Client: The target is a CdiI immunity protein domain-containing protein from Yersinia intermedia: MNKELKLFDDVLYISNAEYIYNVLHSIQKDDRLSDVIDLLDEDLLQIKYLNGSIVDVGWYPSFDESGYFKVMSIRHDDWENPIYSSTLGFSLNQLLEEIKMAISKI
The starting design is a 71-residue minibinder: QRPKFLIPFDATTRRILRMQDRVAELGERVREAKARAPNSGEAAVLRGELSAERRALAREVRQARLERRAQ

Predicted structure:
Amino acid sequence: MNKELKLFDDVLYISNAEYIYNVLHSIQKDDRLSDVIDLLDEDLLQIKYLNGSIVDVGWYPSFDESGYFKVMSIRHDDWENPIYSSTLGFSLNQLLEEIKMAISKI
Amino acid sequence: QRPKFLIPFDATTRRILRMQDRVAELGERVREAKARAPNSGEAAVLRGELSAERRALAREVRQARLERRAQ
């Protein structure tokens, strides 16, 4: 059973997802940081998997143009020891690739 | 103090996701208008509407964030 994750121009199909929170869907591929900065807080994307794993994306510091995305894959609710972690500036193409990588680690 | 939590699937979260769906629909209309005529008045109007809906979504997100951190 698959759920859809819509990101920019792309649709990913997520196997075994219990729940998807996706504010990133409100951002288009050609948006500039200034167009969307008011949406960028710590809670941009969460995929909760049936096995308890999580893919998480946030922006830090919230609402700060000098901030960064952080992409993580978490097993067993262990937020302190992600099995994948990446930080990147505002590049929506790179963000999409990092989300795909984080999903691949689940 | 905790670095992250699962986002609760409550009434506030459901409202945010509905608002996000509306913003995404507007975004699609902006893309279509830009494909027809990239610098048209129609595209400019739709981008303005998109910006307004994004601000409304941002206000809800900020309010939810404040409520979650107060707990």
What is the site like?

Consultant: The target offers nonpolar surface at Tyr19, Tyr21, Val23, Leu39 and Phe63, polar groups at His25 and Ser26, and acids including Asp38, Asp41, Glu42 and Asp43. The binder meets these with an N-terminal loop and two helices. The structures are modelled, so read every effect on binding as a prediction. Each variant is built on, and compared with, the best design so far, the incumbent.

Client: Tighter or looser binding after the binder gets tyrosine in place of Ile7 and aspartate in place of Ala24?

Consultant: Far looser, by prediction. Ile7 nestles against the target's Tyr21, Asp43 and Gln46, while Ala24 rests on its His25. Tyrosine may be too bulky at position 7, but the variant cannot be placed reliably, and either change could be responsible.

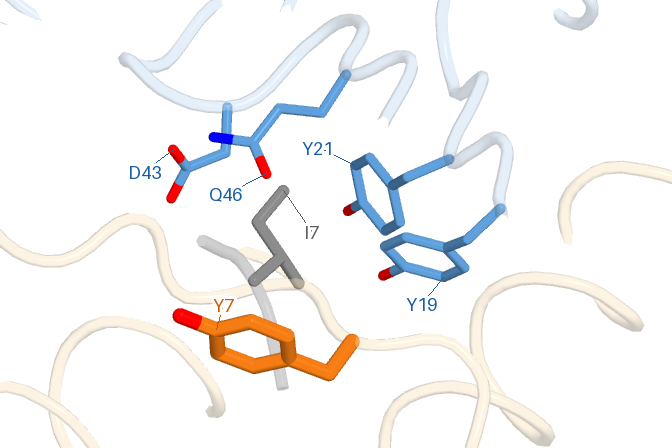
Tyrosine (orange) in place of Ile7 (gray), with target Tyr19, Tyr21, Asp43 and Gln46 in blue. The close-ups each come from a single predicted structure, whose polar contacts are dashed; the text follows the consensus of the predictions, so the two can differ.

Client: Is binding preserved, improved, or reduced with valine in place of Phe5 and lysine in place of Arg31?

Consultant: Preserved, in the model, so the incumbent stays. Loop position 5 hydrogen-bonds to target Gln46 through its backbone, which needs no ring. Lys31 gains a salt bridge to target Asp9, but binder Glu28 comes near that same acid, perhaps cancelling the benefit.

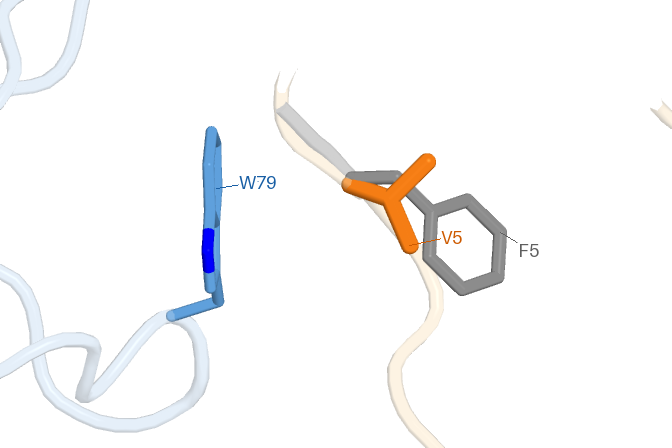
Valine in place of Phe5, with target Trp79.

Client: Could glutamine in place of Ile16, glutamate in place of Gln20 and valine in place of Arg54 give a tighter hold?

Consultant: No, a far looser hold is predicted, with no trustworthy pose. In the incumbent, Ile16 touches target Tyr21, Gln20 hydrogen-bonds to target His25, and Arg54 pairs with target Asp31. A more negative binder plausibly suits this acidic target poorly.

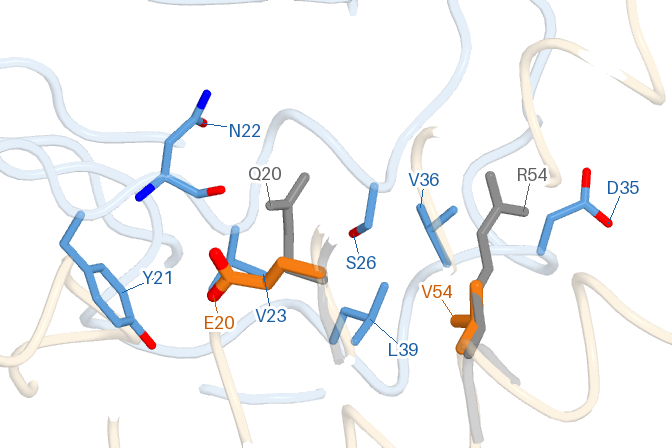
Valine in place of Arg54 and glutamate in place of Gln20, with target Val23, Ser26 and Leu39.

Client: Which direction does affinity move with lysine in place of Ala24 and isoleucine in place of Leu50?

Consultant: Downward, as computed. Lys24, in the first helix, keeps contact with target His25 and hydrogen-bonds to the backbone of target Phe8, while Ile50, in the second, grazes target Gln28. These contacts do not explain the drop.

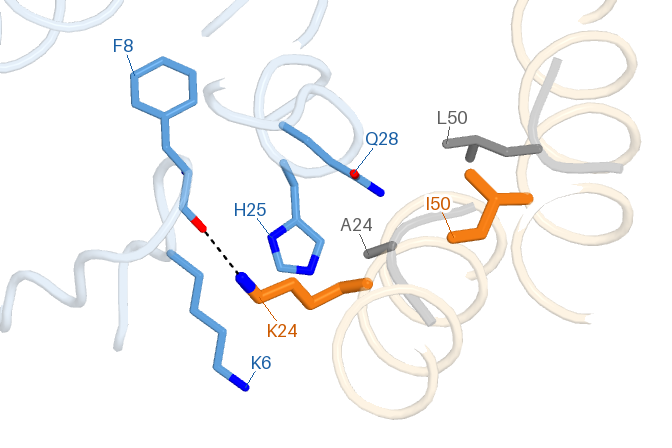
Lysine in place of Ala24 and isoleucine in place of Leu50, with target Phe8, His25 and Gln28.

Client: If the incumbent acquires glutamate in place of both Leu17 and Arg54, which direction would binding move?

Consultant: Steeply downward, most likely, by prediction, and no dependable pose emerges. The probable costs are a charge where Leu17 covers target Tyr21, and repulsion where Arg54 attracts target Asp31, though neither change is tried alone. The starting design remains the incumbent.

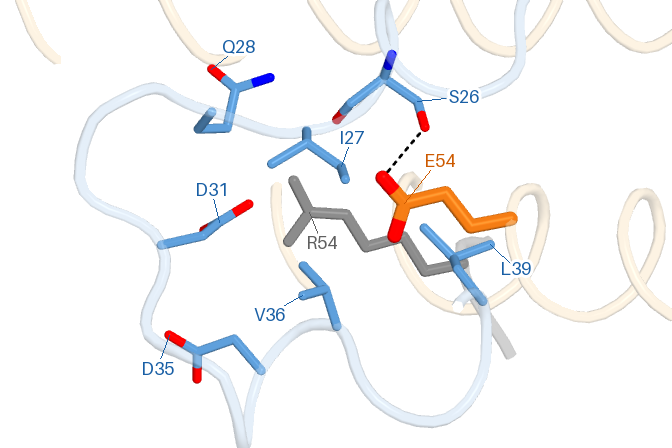
Glutamate in place of Arg54, with target Ser26, Asp31, Asp35 and Leu39.

Client: Tighter or looser after leucine in place of Ile7 and tyrosine in place of both Leu17 and Gly27?

Consultant: Far looser, the prediction says. Ile7 and Leu17 both lean on target Tyr21, and Gly27 lies close to target Gln28. Reshaping or enlarging these residues may spoil the fit, though the variant has no reliable placement to confirm it.

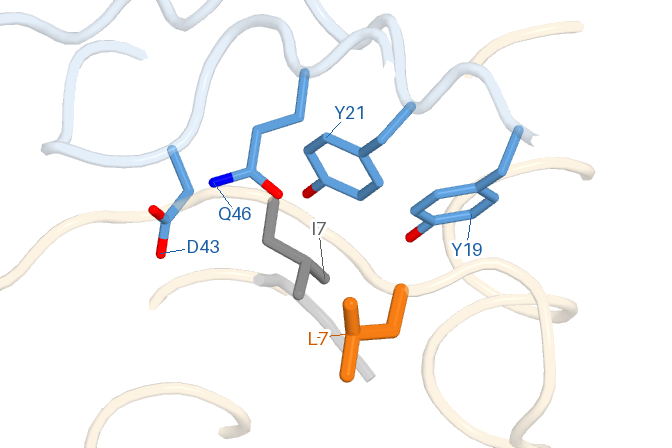
Leucine in place of Ile7, with target Tyr19, Tyr21, Asp43 and Gln46.

Client: Is binding preserved, improved, or reduced with leucine in place of Phe5, glutamine in place of Phe9 and aspartate in place of Arg69?

Consultant: Reduced, in the model. Leu5 keeps the backbone bond to target Gln46. However, Gln9 gives up the ring's contact with target Tyr19, and Asp69 cannot pair with target Glu42 as arginine does. Those losses are the likelier causes.

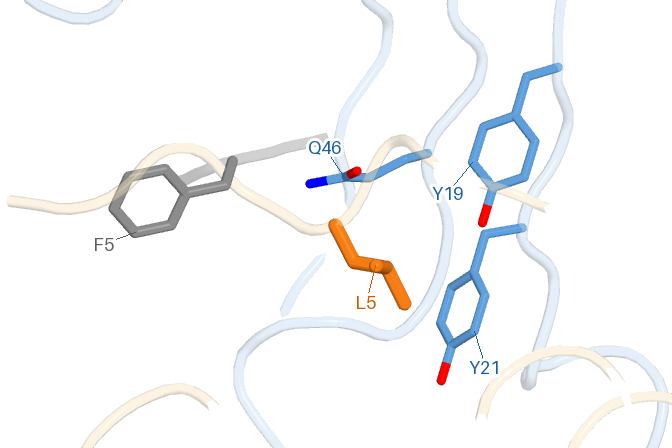
Leucine in place of Phe5, with target Tyr19, Tyr21 and Gln46.

Client: Could tyrosine in place of Phe9 and lysine in place of Arg65 tighten the hold?

Consultant: No, the predicted hold stays similar. Tyr9 still lays a ring against target Tyr19. Lys65 pairs with the target's Asp41, Glu42 and Asp43 but leaves its Phe63, and binder Arg68 loses its salt bridge. Keeping the chemistry seems merely to redistribute contacts.

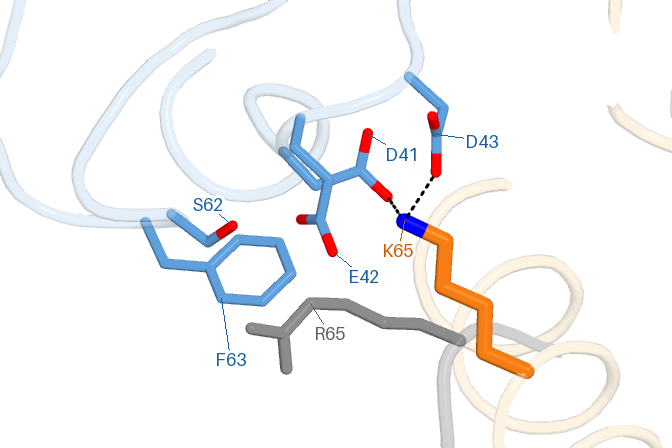
Lysine in place of Arg65, with target Asp41, Glu42, Asp43 and Phe63.

Client: Where does affinity move with phenylalanine in place of Leu50 and lysine in place of both Arg65 and Arg68?

Consultant: Nowhere; the computed affinity stays about put. Phe50 reaches target Gln28 and Lys65 again engages the acidic loop, but binder positions 68 and 69 lose their salt bridges. Gains and losses appear to balance.

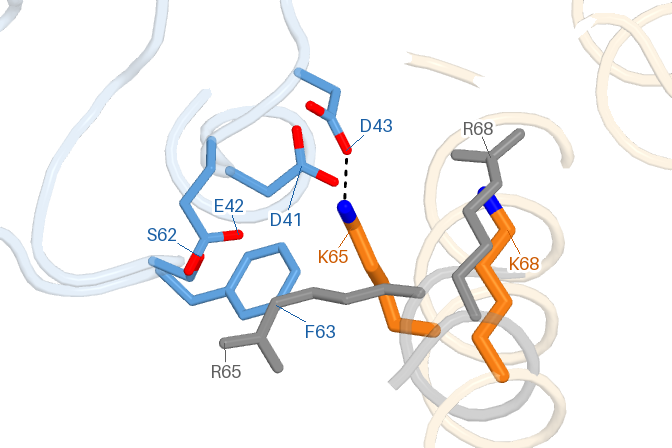
Lysine in place of Arg65 and Arg68, with target Asp41, Glu42 and Asp43.

Client: If the incumbent acquires isoleucine in place of Phe5 and tyrosine in place of Leu6, which direction would binding move?

Consultant: Downward, most likely, by the model. Ile5 retains the backbone bond. Leu6 sits against target Lys48 and Ile54, whereas Tyr6 trades Ile54 for target Tyr19, suggesting that leucine fits this spot better than a ring. Binder Glu28 also nears target Asp9, a possible repulsion.

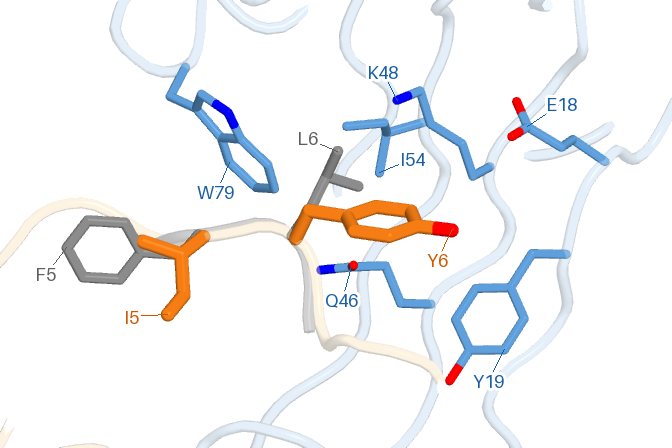
Tyrosine in place of Leu6 and isoleucine in place of Phe5, with target Tyr19, Lys48 and Ile54.

Client: Tighter or looser after aspartate in place of Leu50 and phenylalanine in place of Leu57?

Consultant: Looser, as predicted. Locally the second helix gains: Asp50 hydrogen-bonds to target Gln28, and Phe57 extends from the target's Leu39 to its Val23 and Ser26. Farther along, Arg65 changes partners, leaving target Glu42 and Phe63, and Arg68 leaves target Asp43. That rearrangement might be the cost.

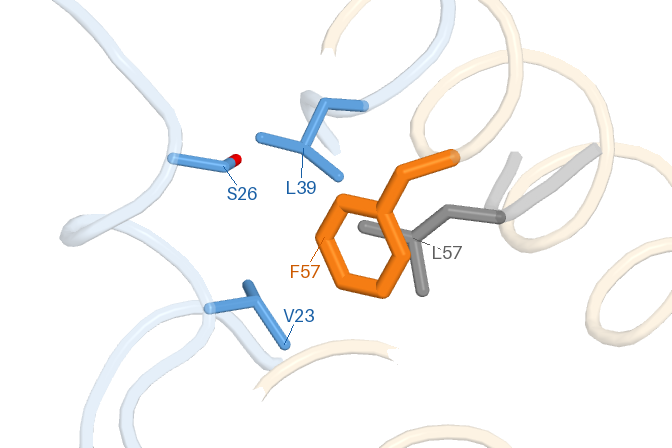
Phenylalanine in place of Leu57, with target Val23, Ser26 and Leu39.

Client: Is binding preserved, improved, or reduced with histidine in place of Gln20 and aspartate in place of Glu28?

Consultant: Greatly improved, by prediction, and this becomes the incumbent. Where Gln20 hydrogen-bonds to target His25, His20 bonds to the target's Val23 backbone and Ser26 while lying against both. Binder Asp21 takes over the bond to His25. Position 28 only skims target Gln28 either way, so histidine's compact polar ring is the likelier contributor, although it is not tested alone.

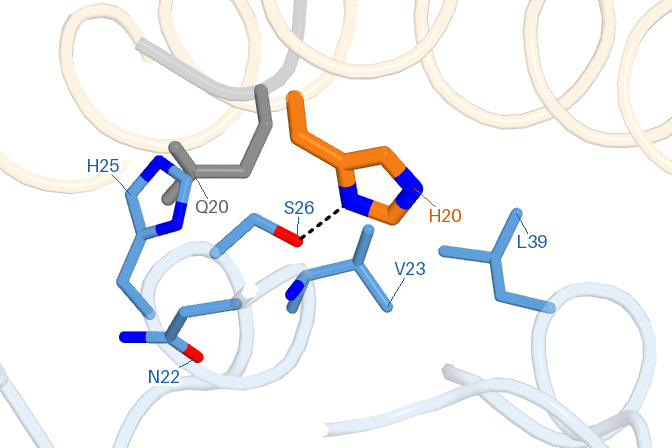
Histidine in place of Gln20, with target Val23, His25 and Ser26.

Client: Could lysine in place of Phe5 and glutamate in place of Arg14 give a tighter hold?

Consultant: Yes, a tighter hold is expected, and both changes carry forward. Lys5 keeps the backbone bond to target Gln46, and position 14 has no lasting target contact before or after. The contacts leave this gain unexplained.

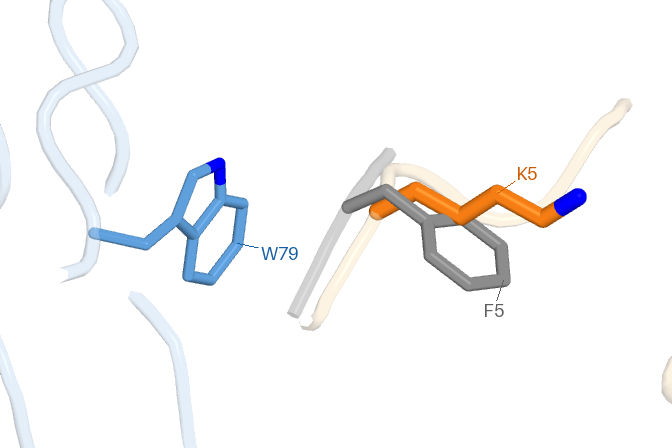
Lysine in place of Phe5, with target Trp79.

Client: Which way does affinity move with phenylalanine in place of Leu6 and leucine in place of Gly27?

Consultant: Downward, as modelled. Leu6 is tucked among target Tyr19, Gln46, Lys48 and Ile54, while Phe6 only brushes the surface, so a ring again seems a poor fit. Leu27 adds contact with target Ser26, Ile27 and Gln28, but binder Lys34 loses its bridge to target Asp30.

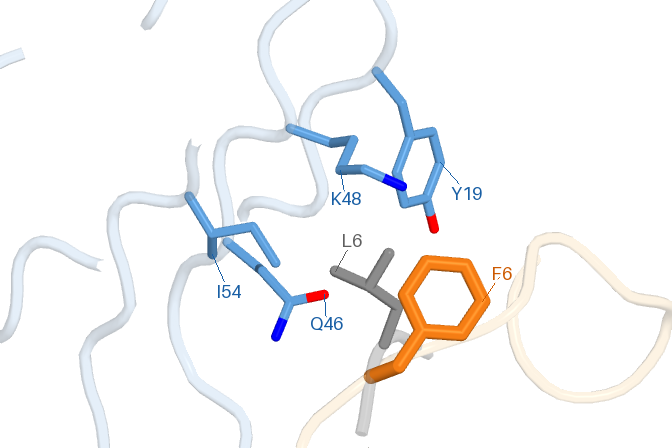
Phenylalanine in place of Leu6, with target Tyr19, Gln46, Lys48 and Ile54.

Client: Suppose the incumbent acquires phenylalanine in place of Ile7 and methionine in place of Lys34. Where would binding go?

Consultant: Downward, most likely, on these predictions. Phe7 loses isoleucine's contacts with target Tyr21 and Asp43, and the loop's backbone bonds to target Gln46 disappear, as though the ring dislodges it. Uncharged Met34 also forfeits the bridge to target Asp30.

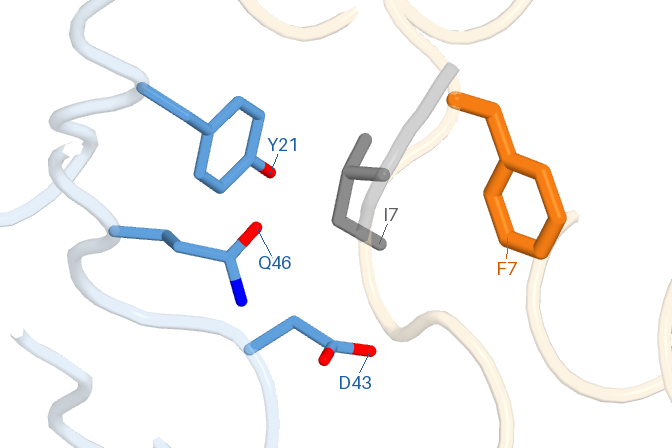
Phenylalanine in place of Ile7, with target Tyr21, Asp43 and Gln46.

Client: Tighter or looser after valine in place of Leu17, alanine in place of Gly27 and leucine in place of Arg54?

Consultant: Neither, really, in the model, so the incumbent stands. The binder shifts, the shorter Val17 loses target Tyr21, and Ala27 meets target His25. Leu54 exchanges the bridge to target Asp31 for nonpolar contact with target Val23 and Leu39, so position 54 apparently need not be positive.

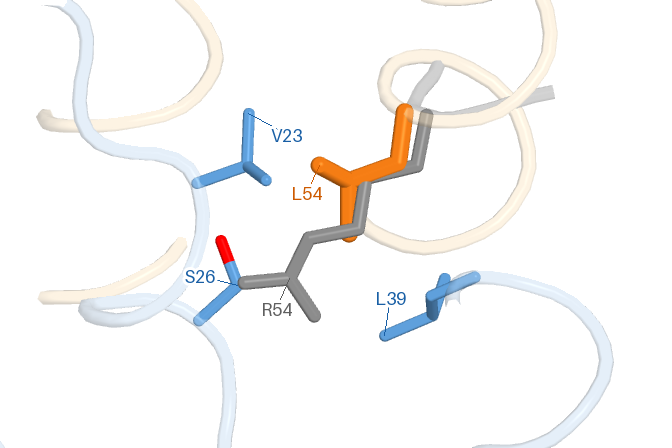
Leucine in place of Arg54, with target Val23, Ser26 and Leu39.

Client: Is binding preserved, improved, or reduced with proline in place of Leu6 and aspartate in place of Phe9?

Consultant: Reduced, as computed. Pro6 loses most of leucine's packing, and neighbouring Lys5 loses its backbone bond to target Gln46, perhaps because proline constrains the loop. Asp9 still touches target Tyr19 but no longer its Tyr21.

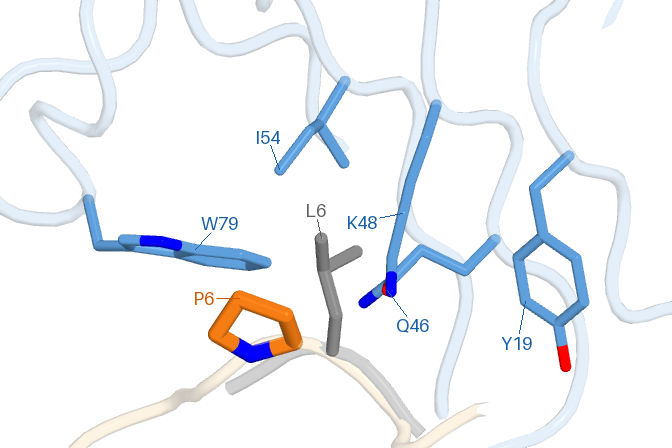
Proline in place of Leu6, with target Gln46, Lys48 and Ile54.

Client: Could glutamine in place of Asp28 and leucine in place of Arg62 tighten the hold?

Consultant: No, the predicted hold is looser. Arg62 pairs with target Asp38 and lies against target Phe63, and leucine does neither. Binder position 28 remains marginal, so the lost arginine probably matters more.

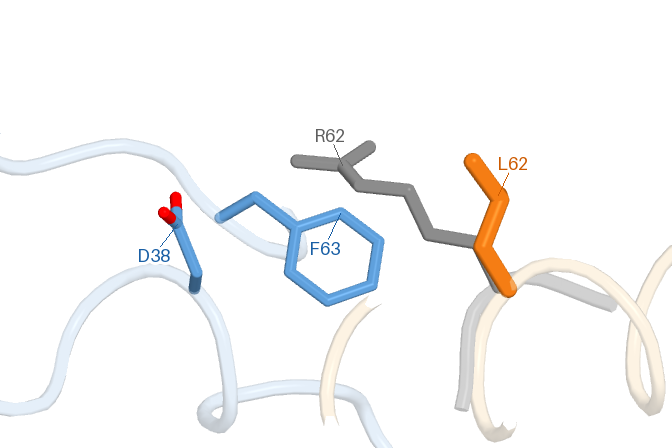
Leucine in place of Arg62, with target Asp38 and Phe63.

Client: Which direction does affinity move with leucine in place of Arg47, tyrosine in place of Arg54 and lysine in place of Arg65?

Consultant: Upward, by prediction, making this the incumbent. Lys65 pairs with target Asp41 instead of Glu42, bonds to the target's Leu39 backbone and stays against its Phe63. Tyr54 gives up a salt bridge and only grazes the target, while position 47 stays clear. Binder His20 and Val23 now reach target Leu39, though Leu57 leaves it. That repacking may help, but no single change can be credited.

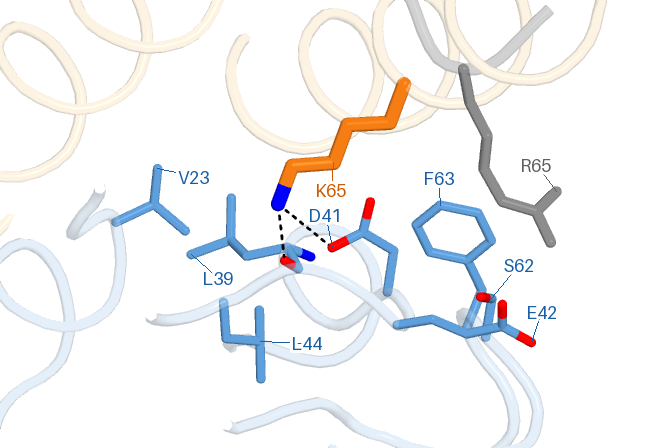
Lysine in place of Arg65, with target Leu39, Asp41, Glu42 and Phe63.

Client: Which design is best overall?

Consultant: This last one, predicted to bind far better than the start. It carries Lys5, Glu14, His20, Asp28, Leu47, Tyr54 and Lys65: QRPKKLIPFDATTERILRMHDRVAELGDRVREAKARAPNSGEAAVLLGELSAEYRALAREVRQAKLERRAQ

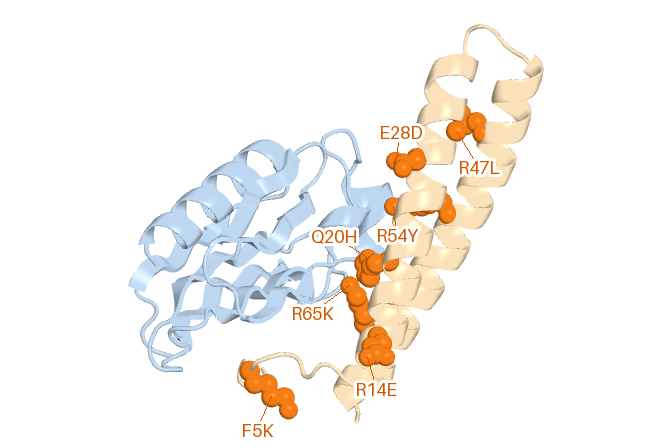
The final complex, with the target pale blue, the binder pale orange and side chains that differ from the start as orange spheres.

Client: What does this target want from a binder?

Consultant: In the loop, the predictions favor aliphatic Leu6 and Ile7, backbone bonds to target Gln46, and an aromatic ring at position 9 against target Tyr19 and Tyr21. Lys4, never varied, pairs with target Asp43 and Asp56. In the helices, they favor His20 beside target Val23 and Ser26, nonpolar cover for target Leu39, and positive side chains at 62, 65 and 69 facing the acids.

They disfavor rings at 6 or 7, proline at 6, small polar residues at 9, and acids at 17, 20, 54 or 69. Since the changes all come in combination, each of these preferences is an inference.